Engineer: The target is a DUF695 domain-containing protein from Atheliaceae: MSFDPLPEHLMPVPGTRILPPVLHYGYAVPLDRIMSLDVLRPTPKRASPSTFLIARTVRQASEWLQENVFKARVVTATVMDDQAKFVFSLYTNYTAEERNGRADVCAVEEKVRDWLSTEGVDMEAKWYVDGDDWYWRWATASR

The starting nanobody, numbered sequentially, is: DVQLVESGGGLVQPGGSLRLSCAASESYLEFMTIAWYRQGPGEQRELVAVIKTNGKTEYADSVKGRFTISRDNAKNMVYLLMSNLRPEDTAVYYCNRGLGEPWGQGTQVTVSS

In silico complex, binder last:
């Protein structure tokens, strides 16, 4: 599930009693794409690999990309979707005011886009719901 | 593809305890954020407790200190331990993983003398 642009009701508003889910702005890559990266040899292609093995493989891919391709730290997260996906996250609906337009964020985005292009992936950044923080939560101070 | 099934509800006296269970048929719950909700008669479903994939937990103010959400990876189960129960805790309790409905059948908890 993705959004472009972010629905206004999903922007956090200070002082409200209930806070929206966390959404990531960035580039979501299907698990199948990650599992097929040649750099990850061996890649598990079993009919039903364990969820633990999948998570380990994605972590290894993310670490390798950060060290060898991006040369920068890139936040990754699981997202809510019909398929297992991982987002390369530039910022969230909670950090957008601070981070949108910053030069370091723009540089990371360029590196992620460049890598996606070399992988034959042409996508635009979108908003994706976080796999952990997908629920509306009550504000601790005003509840 | 993940179906969640609630169990462990029942009738209990005020001050009593119950442990609710959330089971999945075909997936590893340890890699999912699981939330417990409850719905009393004529009320909206409300969030009660959450356990995240990293083990962090959150609770509604009305249940803090009385309810504990936990995860047993060996049994692939998530639990809600409810202690010091009050009549206002009477509700149908549901567990959910957040991808659009459906909700399970739930498990009824009734706190009455």
């Amino acid at each position: 599930m993705s959004f472009d642009p972010l629905p206004e009701h999903l922007m956090p508003v200070p002082g409200t009693r209930i806070l929206p889910p966390v959404l990531h702005y960035g580039y979501a890559v299907p698990l199948d794409r990650i599992m097929s990266l040649d750099v990850l040899r061996p890649t598990p292609k079993r009919a039903s690999p364990s969820t633990f093995l999948i998570a380990r493989t994605v972590r290894q891919a993310s670490e390798w990309l950060q060290e060898n391709v991006f040369k920068a730290r890139v936040v990754t997260a699981t997202v809510m979707d019909d398929q297992a996906k991982f987002v390369f996250s530039l910022y969230t609906n909670y950090t957008a005011e601070e981070r949108n337009g910053r030069a370091d964020v723009c540089a990371v985005e360029e590196k992620v886009r460049d890598w996606l292009s070399t992988e034959g992936v042409d996508m635009e950044a979108k908003w994706y719901v976080d796999g952990d923080d997908w629920y509306w939560r009550w504000a601790t101070a005003s509840r | 593809d993940v179906q969640l099934v609630e169990s462990g509800g029942g009738l209990v006296q005020p001050g009593g305890s119950l442990r609710l269970s959330c089971a999945a048929s075909e997936s590893y719950l340890e890699f999912m954020t699981i939330a417990w909700y409850r719905q009393g008669p004529g009320e909206q479903r409300e969030l009660v407790a959450v356990i995240k994939t990293n083990g962090k937990t959150e609770y509604a103010d009305s249940v803090k200190g009385r309810f504990t959400i936990s995860r047993d990876n060996a049994k692939n189960m998530v639990y809600l331990l409810m202690s010091n129960l009050r009549p206002e805790d009477t509700a149908v309790y549901y567990c959910n993983r957040g991808l659009g409905e459906p909700w399970g059948q739930g498990t009824q908890v009734t706190v009455s003398s």

Analyst: All structures and binding effects here are computed, and none is measured.

Engineer: In CDR2, binder K52 forms a salt bridge with target D133 and rests against Y135. Is the K52N variant a stronger binder?

Analyst: No, it is predicted to be far weaker, with no reliable pose. Asparagine is short and neutral, so it probably cannot replace lysine's reach and charge.

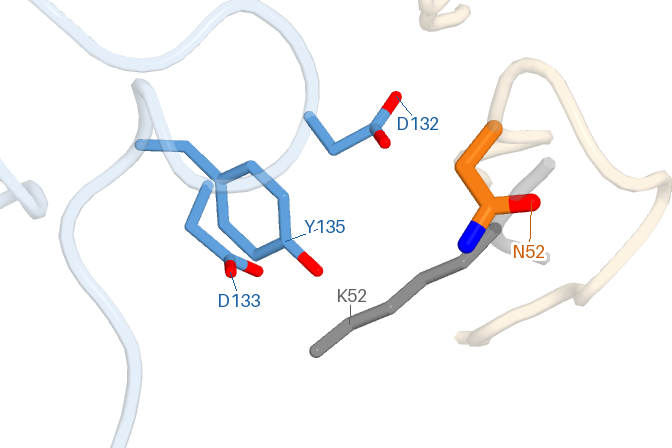
K52N near target D132, D133 and Y135, with the old side chain gray, the new orange and target residues blue. Dashes in these pictures mark polar contacts in a single prediction; only those that persist from model to model count as bonds in the text.

Engineer: Binder T33 in CDR1 and T53 in CDR2 both hydrogen-bond to target D132, and T33 also touches W134. Should T33P with T53P go into affinity maturation?

Analyst: No, the pair seems to undermine predicted binding severely, leaving placement uncertain. Proline cannot donate hydrogen bonds and constrains the backbone, though either swap could be responsible.

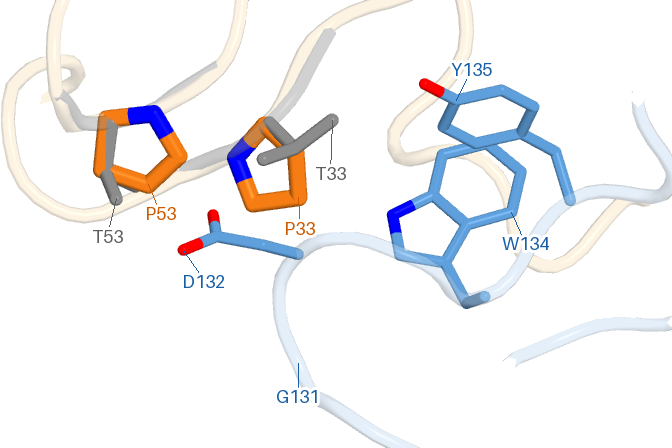
T33P and T53P overlaid on the earlier pose, near target G131, D132, W134 and Y135.

Engineer: Binder E58 in CDR2 hydrogen-bonds to target Y135 and lies against it. Gain, loss or no change from E58R?

Analyst: A large predicted loss, without a dependable pose. A long, positive side chain may be unwelcome near target R137.

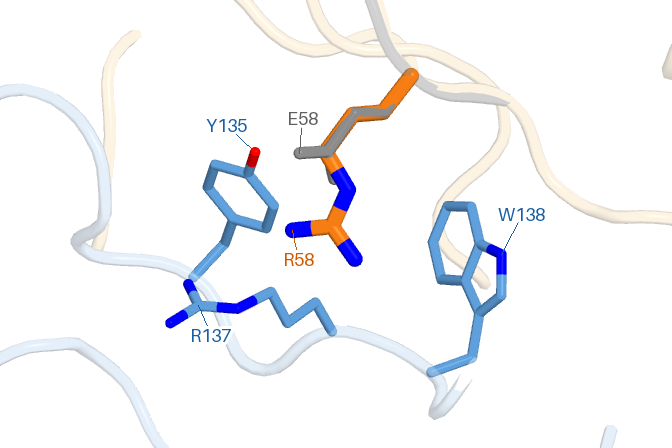
E58R overlaid on the earlier pose, near target Y135, R137 and W138.

Engineer: Binder V50 also contacts target Y135. Does V50T with E58T bind more strongly?

Analyst: No, the prediction is weaker, and the pose is unresolved. Threonine makes position 50 more polar and 58 shorter, either of which might loosen the hold on that ring.

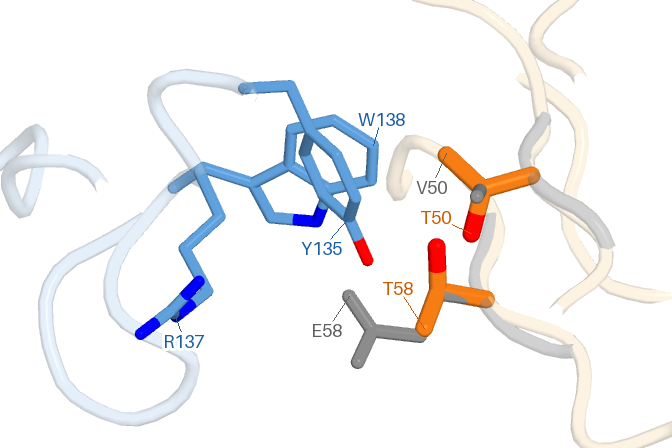
V50T and E58T overlaid on the earlier pose, near target Y135, R137 and W138.

Engineer: In CDR3, binder G98 only grazes target M80 and W134. Should G98S go forward?

Analyst: Yes, it improves predicted binding and becomes the working design. Serine settles against M80 and binder L99 reaches target L10, although binder F31 leaves target F52. A small side chain may fill spare room and steady the loop.

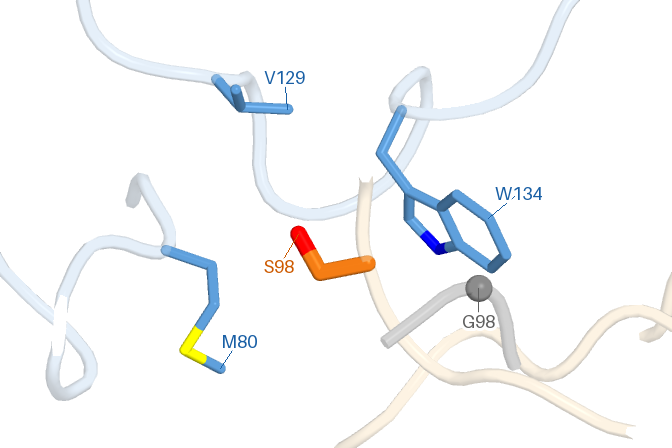
G98S near target M80, V129 and W134.

Engineer: Binder L99 now sits against target F3, L10, P21 and V129. Gain, loss or no change from L99F?

Analyst: A predicted loss. Phenylalanine trades L10 for M1, and binder R97 loses its backbone hydrogen bond to target W134. The ring may fit this hydrophobic patch less well, nudging CDR3 aside.

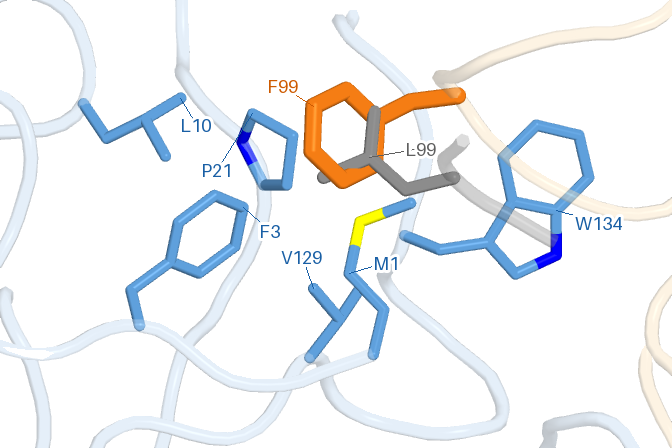
L99F near target M1, F3, L10, P21, V129 and W134.

Engineer: Back to binder E58 and its hydrogen bond to target Y135. Is E58Y stronger than the working design?

Analyst: No, it is predicted to be about equivalent, so E58 stays. Tyrosine makes no lasting contact, but the pose shifts and binder T33 gains hydrogen bonds to the backbone of target G131 and D132. These may compensate, suggesting glutamate's bond is dispensable.

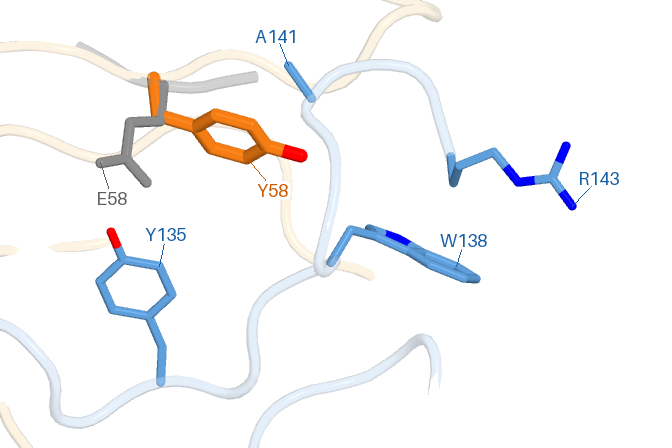
E58Y near target Y135, W138, A141 and R143.

Engineer: Binder T33 hydrogen-bonds to target D132, and both it and CDR3's R97 bond to target W134 through their backbones. Should T33D with R97F advance?

Analyst: No, modelled binding falls sharply and no convincing pose emerges. Aspartate beside D132 plausibly causes repulsion, but its effect cannot be separated from phenylalanine's.

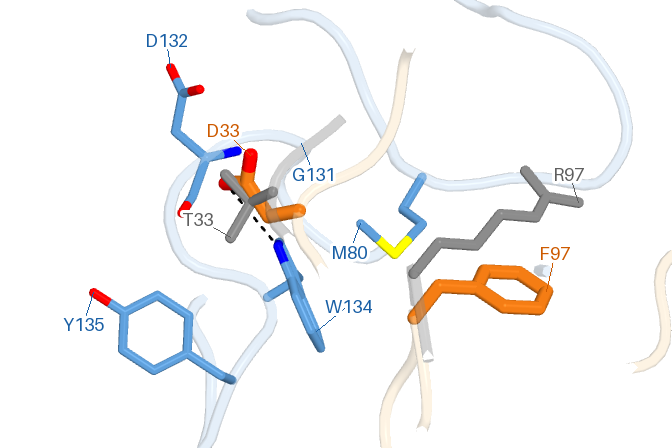
T33D and R97F near target M80, G131, D132, W134 and Y135.

Engineer: In CDR1, binder E30's backbone hydrogen-bonds to target T51. Gain, loss or no change from E30I?

Analyst: Essentially no predicted change, so E30 stays. Isoleucine leans on T51 instead, perhaps exchanging one modest contact for another.

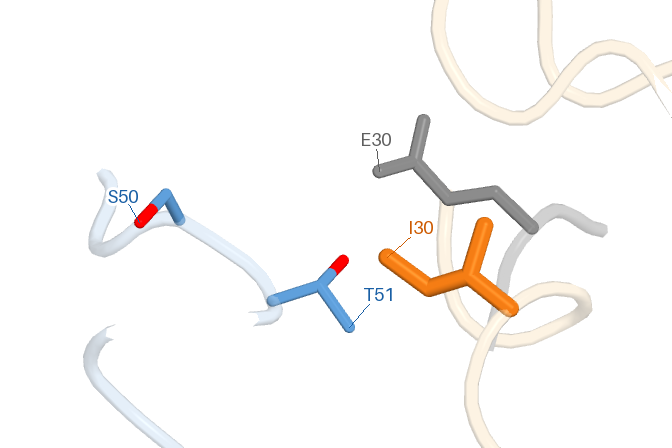
E30I near target S50 and T51.

Engineer: Binder S98 rests on target M80. Is S98V stronger?

Analyst: No, it is predicted to be much weaker, with no trustworthy pose. Branched valine may crowd a spot that accommodates serine.

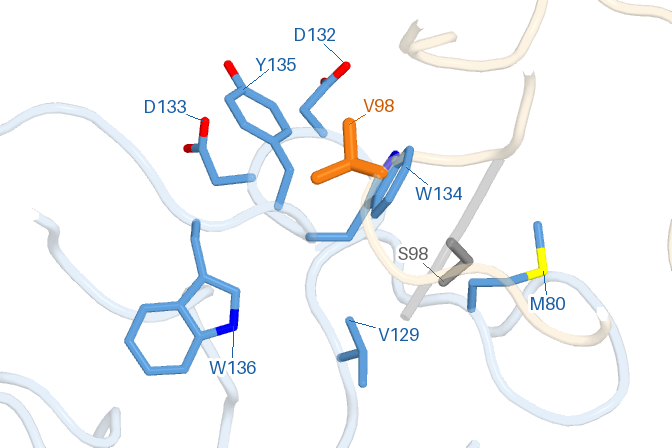
S98V overlaid on the earlier pose, near target M80, V129 and D132 through W136.

Engineer: Binder F31 in CDR1 touches target S50, T51 and I54. Should F31I go into maturation?

Analyst: Yes, it seems to boost predicted binding and joins the working design. Isoleucine keeps I54 and reaches T78, while binder K52 and T53 pack against target D132, with K52 leaving Y135. The smaller hydrophobic side chain may let the loops seat better.

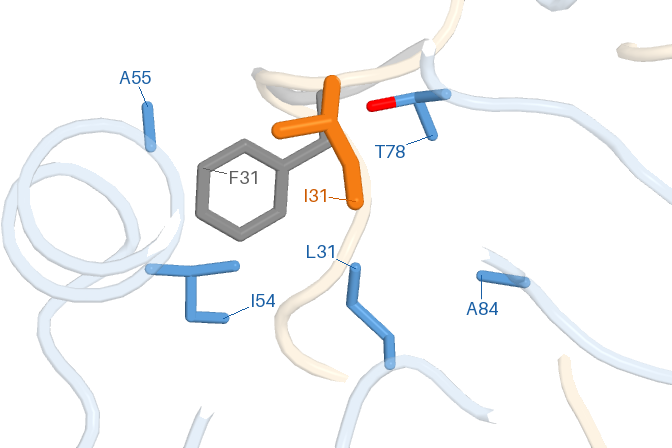
F31I with the old binder overlaid on the new pose, near target L31, I54, A55, T78 and A84.

Engineer: Binder S98 still contacts target M80. Gain, loss or no change from S98L?

Analyst: A large predicted loss, even though leucine touches both M80 and W134. The contacts alone don't explain it, but together with valine, this suggests little tolerance for bulk.

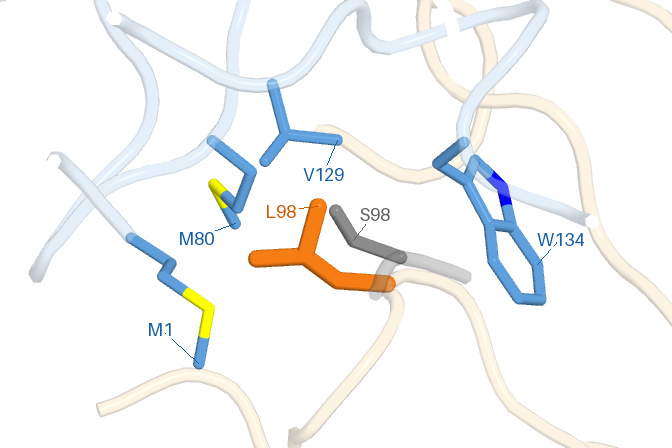
S98L near target M1, M80, V129 and W134.

Engineer: Binder A35 in CDR1 lies against target W134. Is A35L stronger?

Analyst: No, far weaker in the prediction. Leucine adds Y135, but binder Y37 loses target W134, K52 loses D132, and S98 loses M80. The extra bulk probably props the surfaces apart.

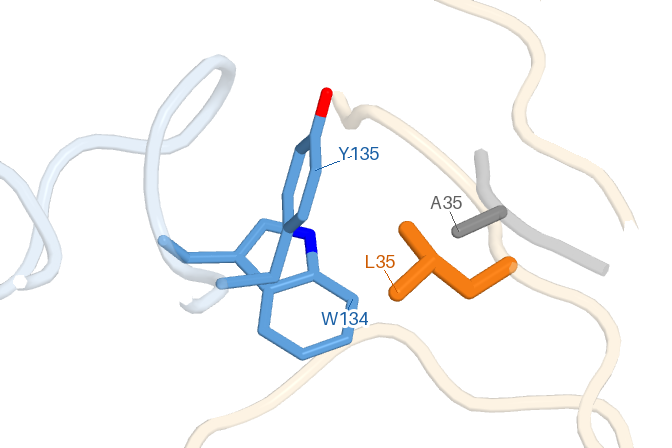
A35L near target W134 and Y135.

Engineer: Binder K52 contacts target D132 and pairs with D133, while binder R97 touches target M80 and bonds to W134 through its backbone. Should K52R with R97Y advance?

Analyst: Yes, predicted binding improves, and both enter the working design. Arginine keeps lysine's contacts and adds a hydrogen bond to Y135, while tyrosine preserves those of R97. Binder E30 moves from target T51 to bond with the backbone of L53 and I54, and binder S98 leaves M80. Arginine's extra hydrogen-bond donors may help, but neither swap is tested alone.

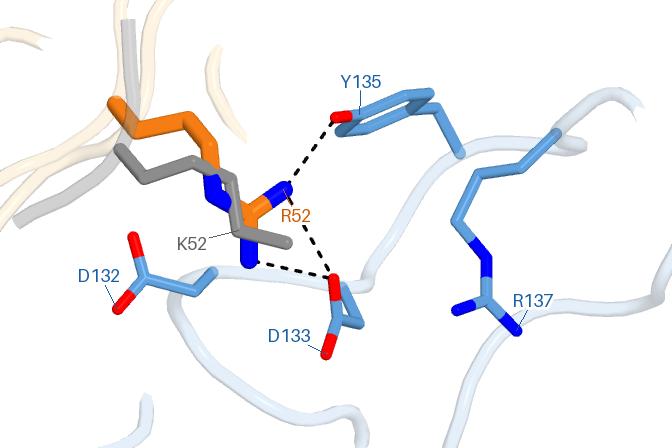
K52R near target D132, D133, Y135 and R137.

Engineer: Binder M32 in CDR1 contacts target M80. Gain, loss or no change from M32T?

Analyst: No appreciable predicted change, so M32 stays. Threonine keeps M80 and adds G131, and binder I31 gains target L31 and A84. However, binder T33 stops packing against target W134 and E30 loses its bond to L53, so the effects may cancel.

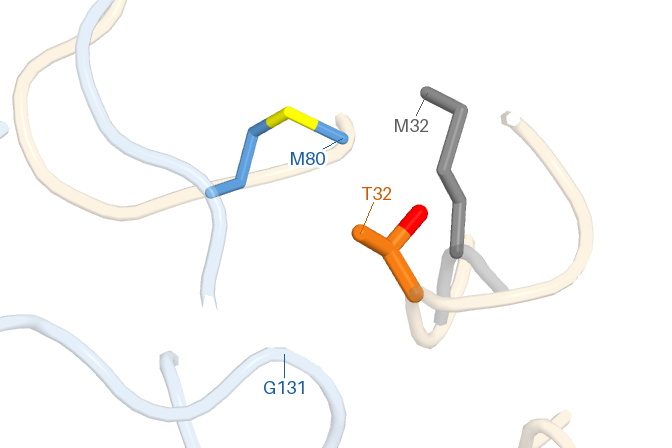
M32T near target M80 and G131.

Engineer: Which design comes out best?

Analyst: The one carrying F31I, K52R, R97Y and G98S, with a confidently modelled interface and far better predicted binding than the start: DVQLVESGGGLVQPGGSLRLSCAASESYLEIMTIAWYRQGPGEQRELVAVIRTNGKTEYADSVKGRFTISRDNAKNMVYLLMSNLRPEDTAVYYCNYSLGEPWGQGTQVTVSS

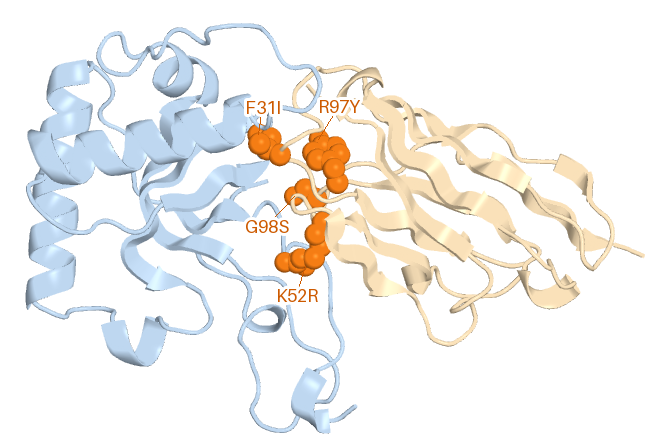
The final complex, with the target pale blue, the binder pale orange and side chains that differ from the start as orange spheres.

Engineer: What does this target want from a binder?

Analyst: The predictions favor a close fit around the target's loop from D132 to Y135. Its acidic residues suit a long, positive side chain at binder 52 and hydrogen-bonding threonines at 33 and 53. Target W134 is met by small A35, Y37 and the backbones of 33 and 97, while Y135 rests against binder L47, V50, R52 and E58.

On the hydrophobic surfaces, they favor isoleucine at binder 31 against target I54, T78 and M80, and leucine at 99 against target L10, P21 and V129, with small serine at 98. Binder 30 and 32 tolerate the swaps tried, and 58 accepts tyrosine.

They argue against bulk at binder 35 or 98, phenylalanine at 99, asparagine at 52 and arginine at 58. Prolines at 33 and 53, aspartate at 33 and threonines at 50 and 58 are also suspect, though only from paired swaps.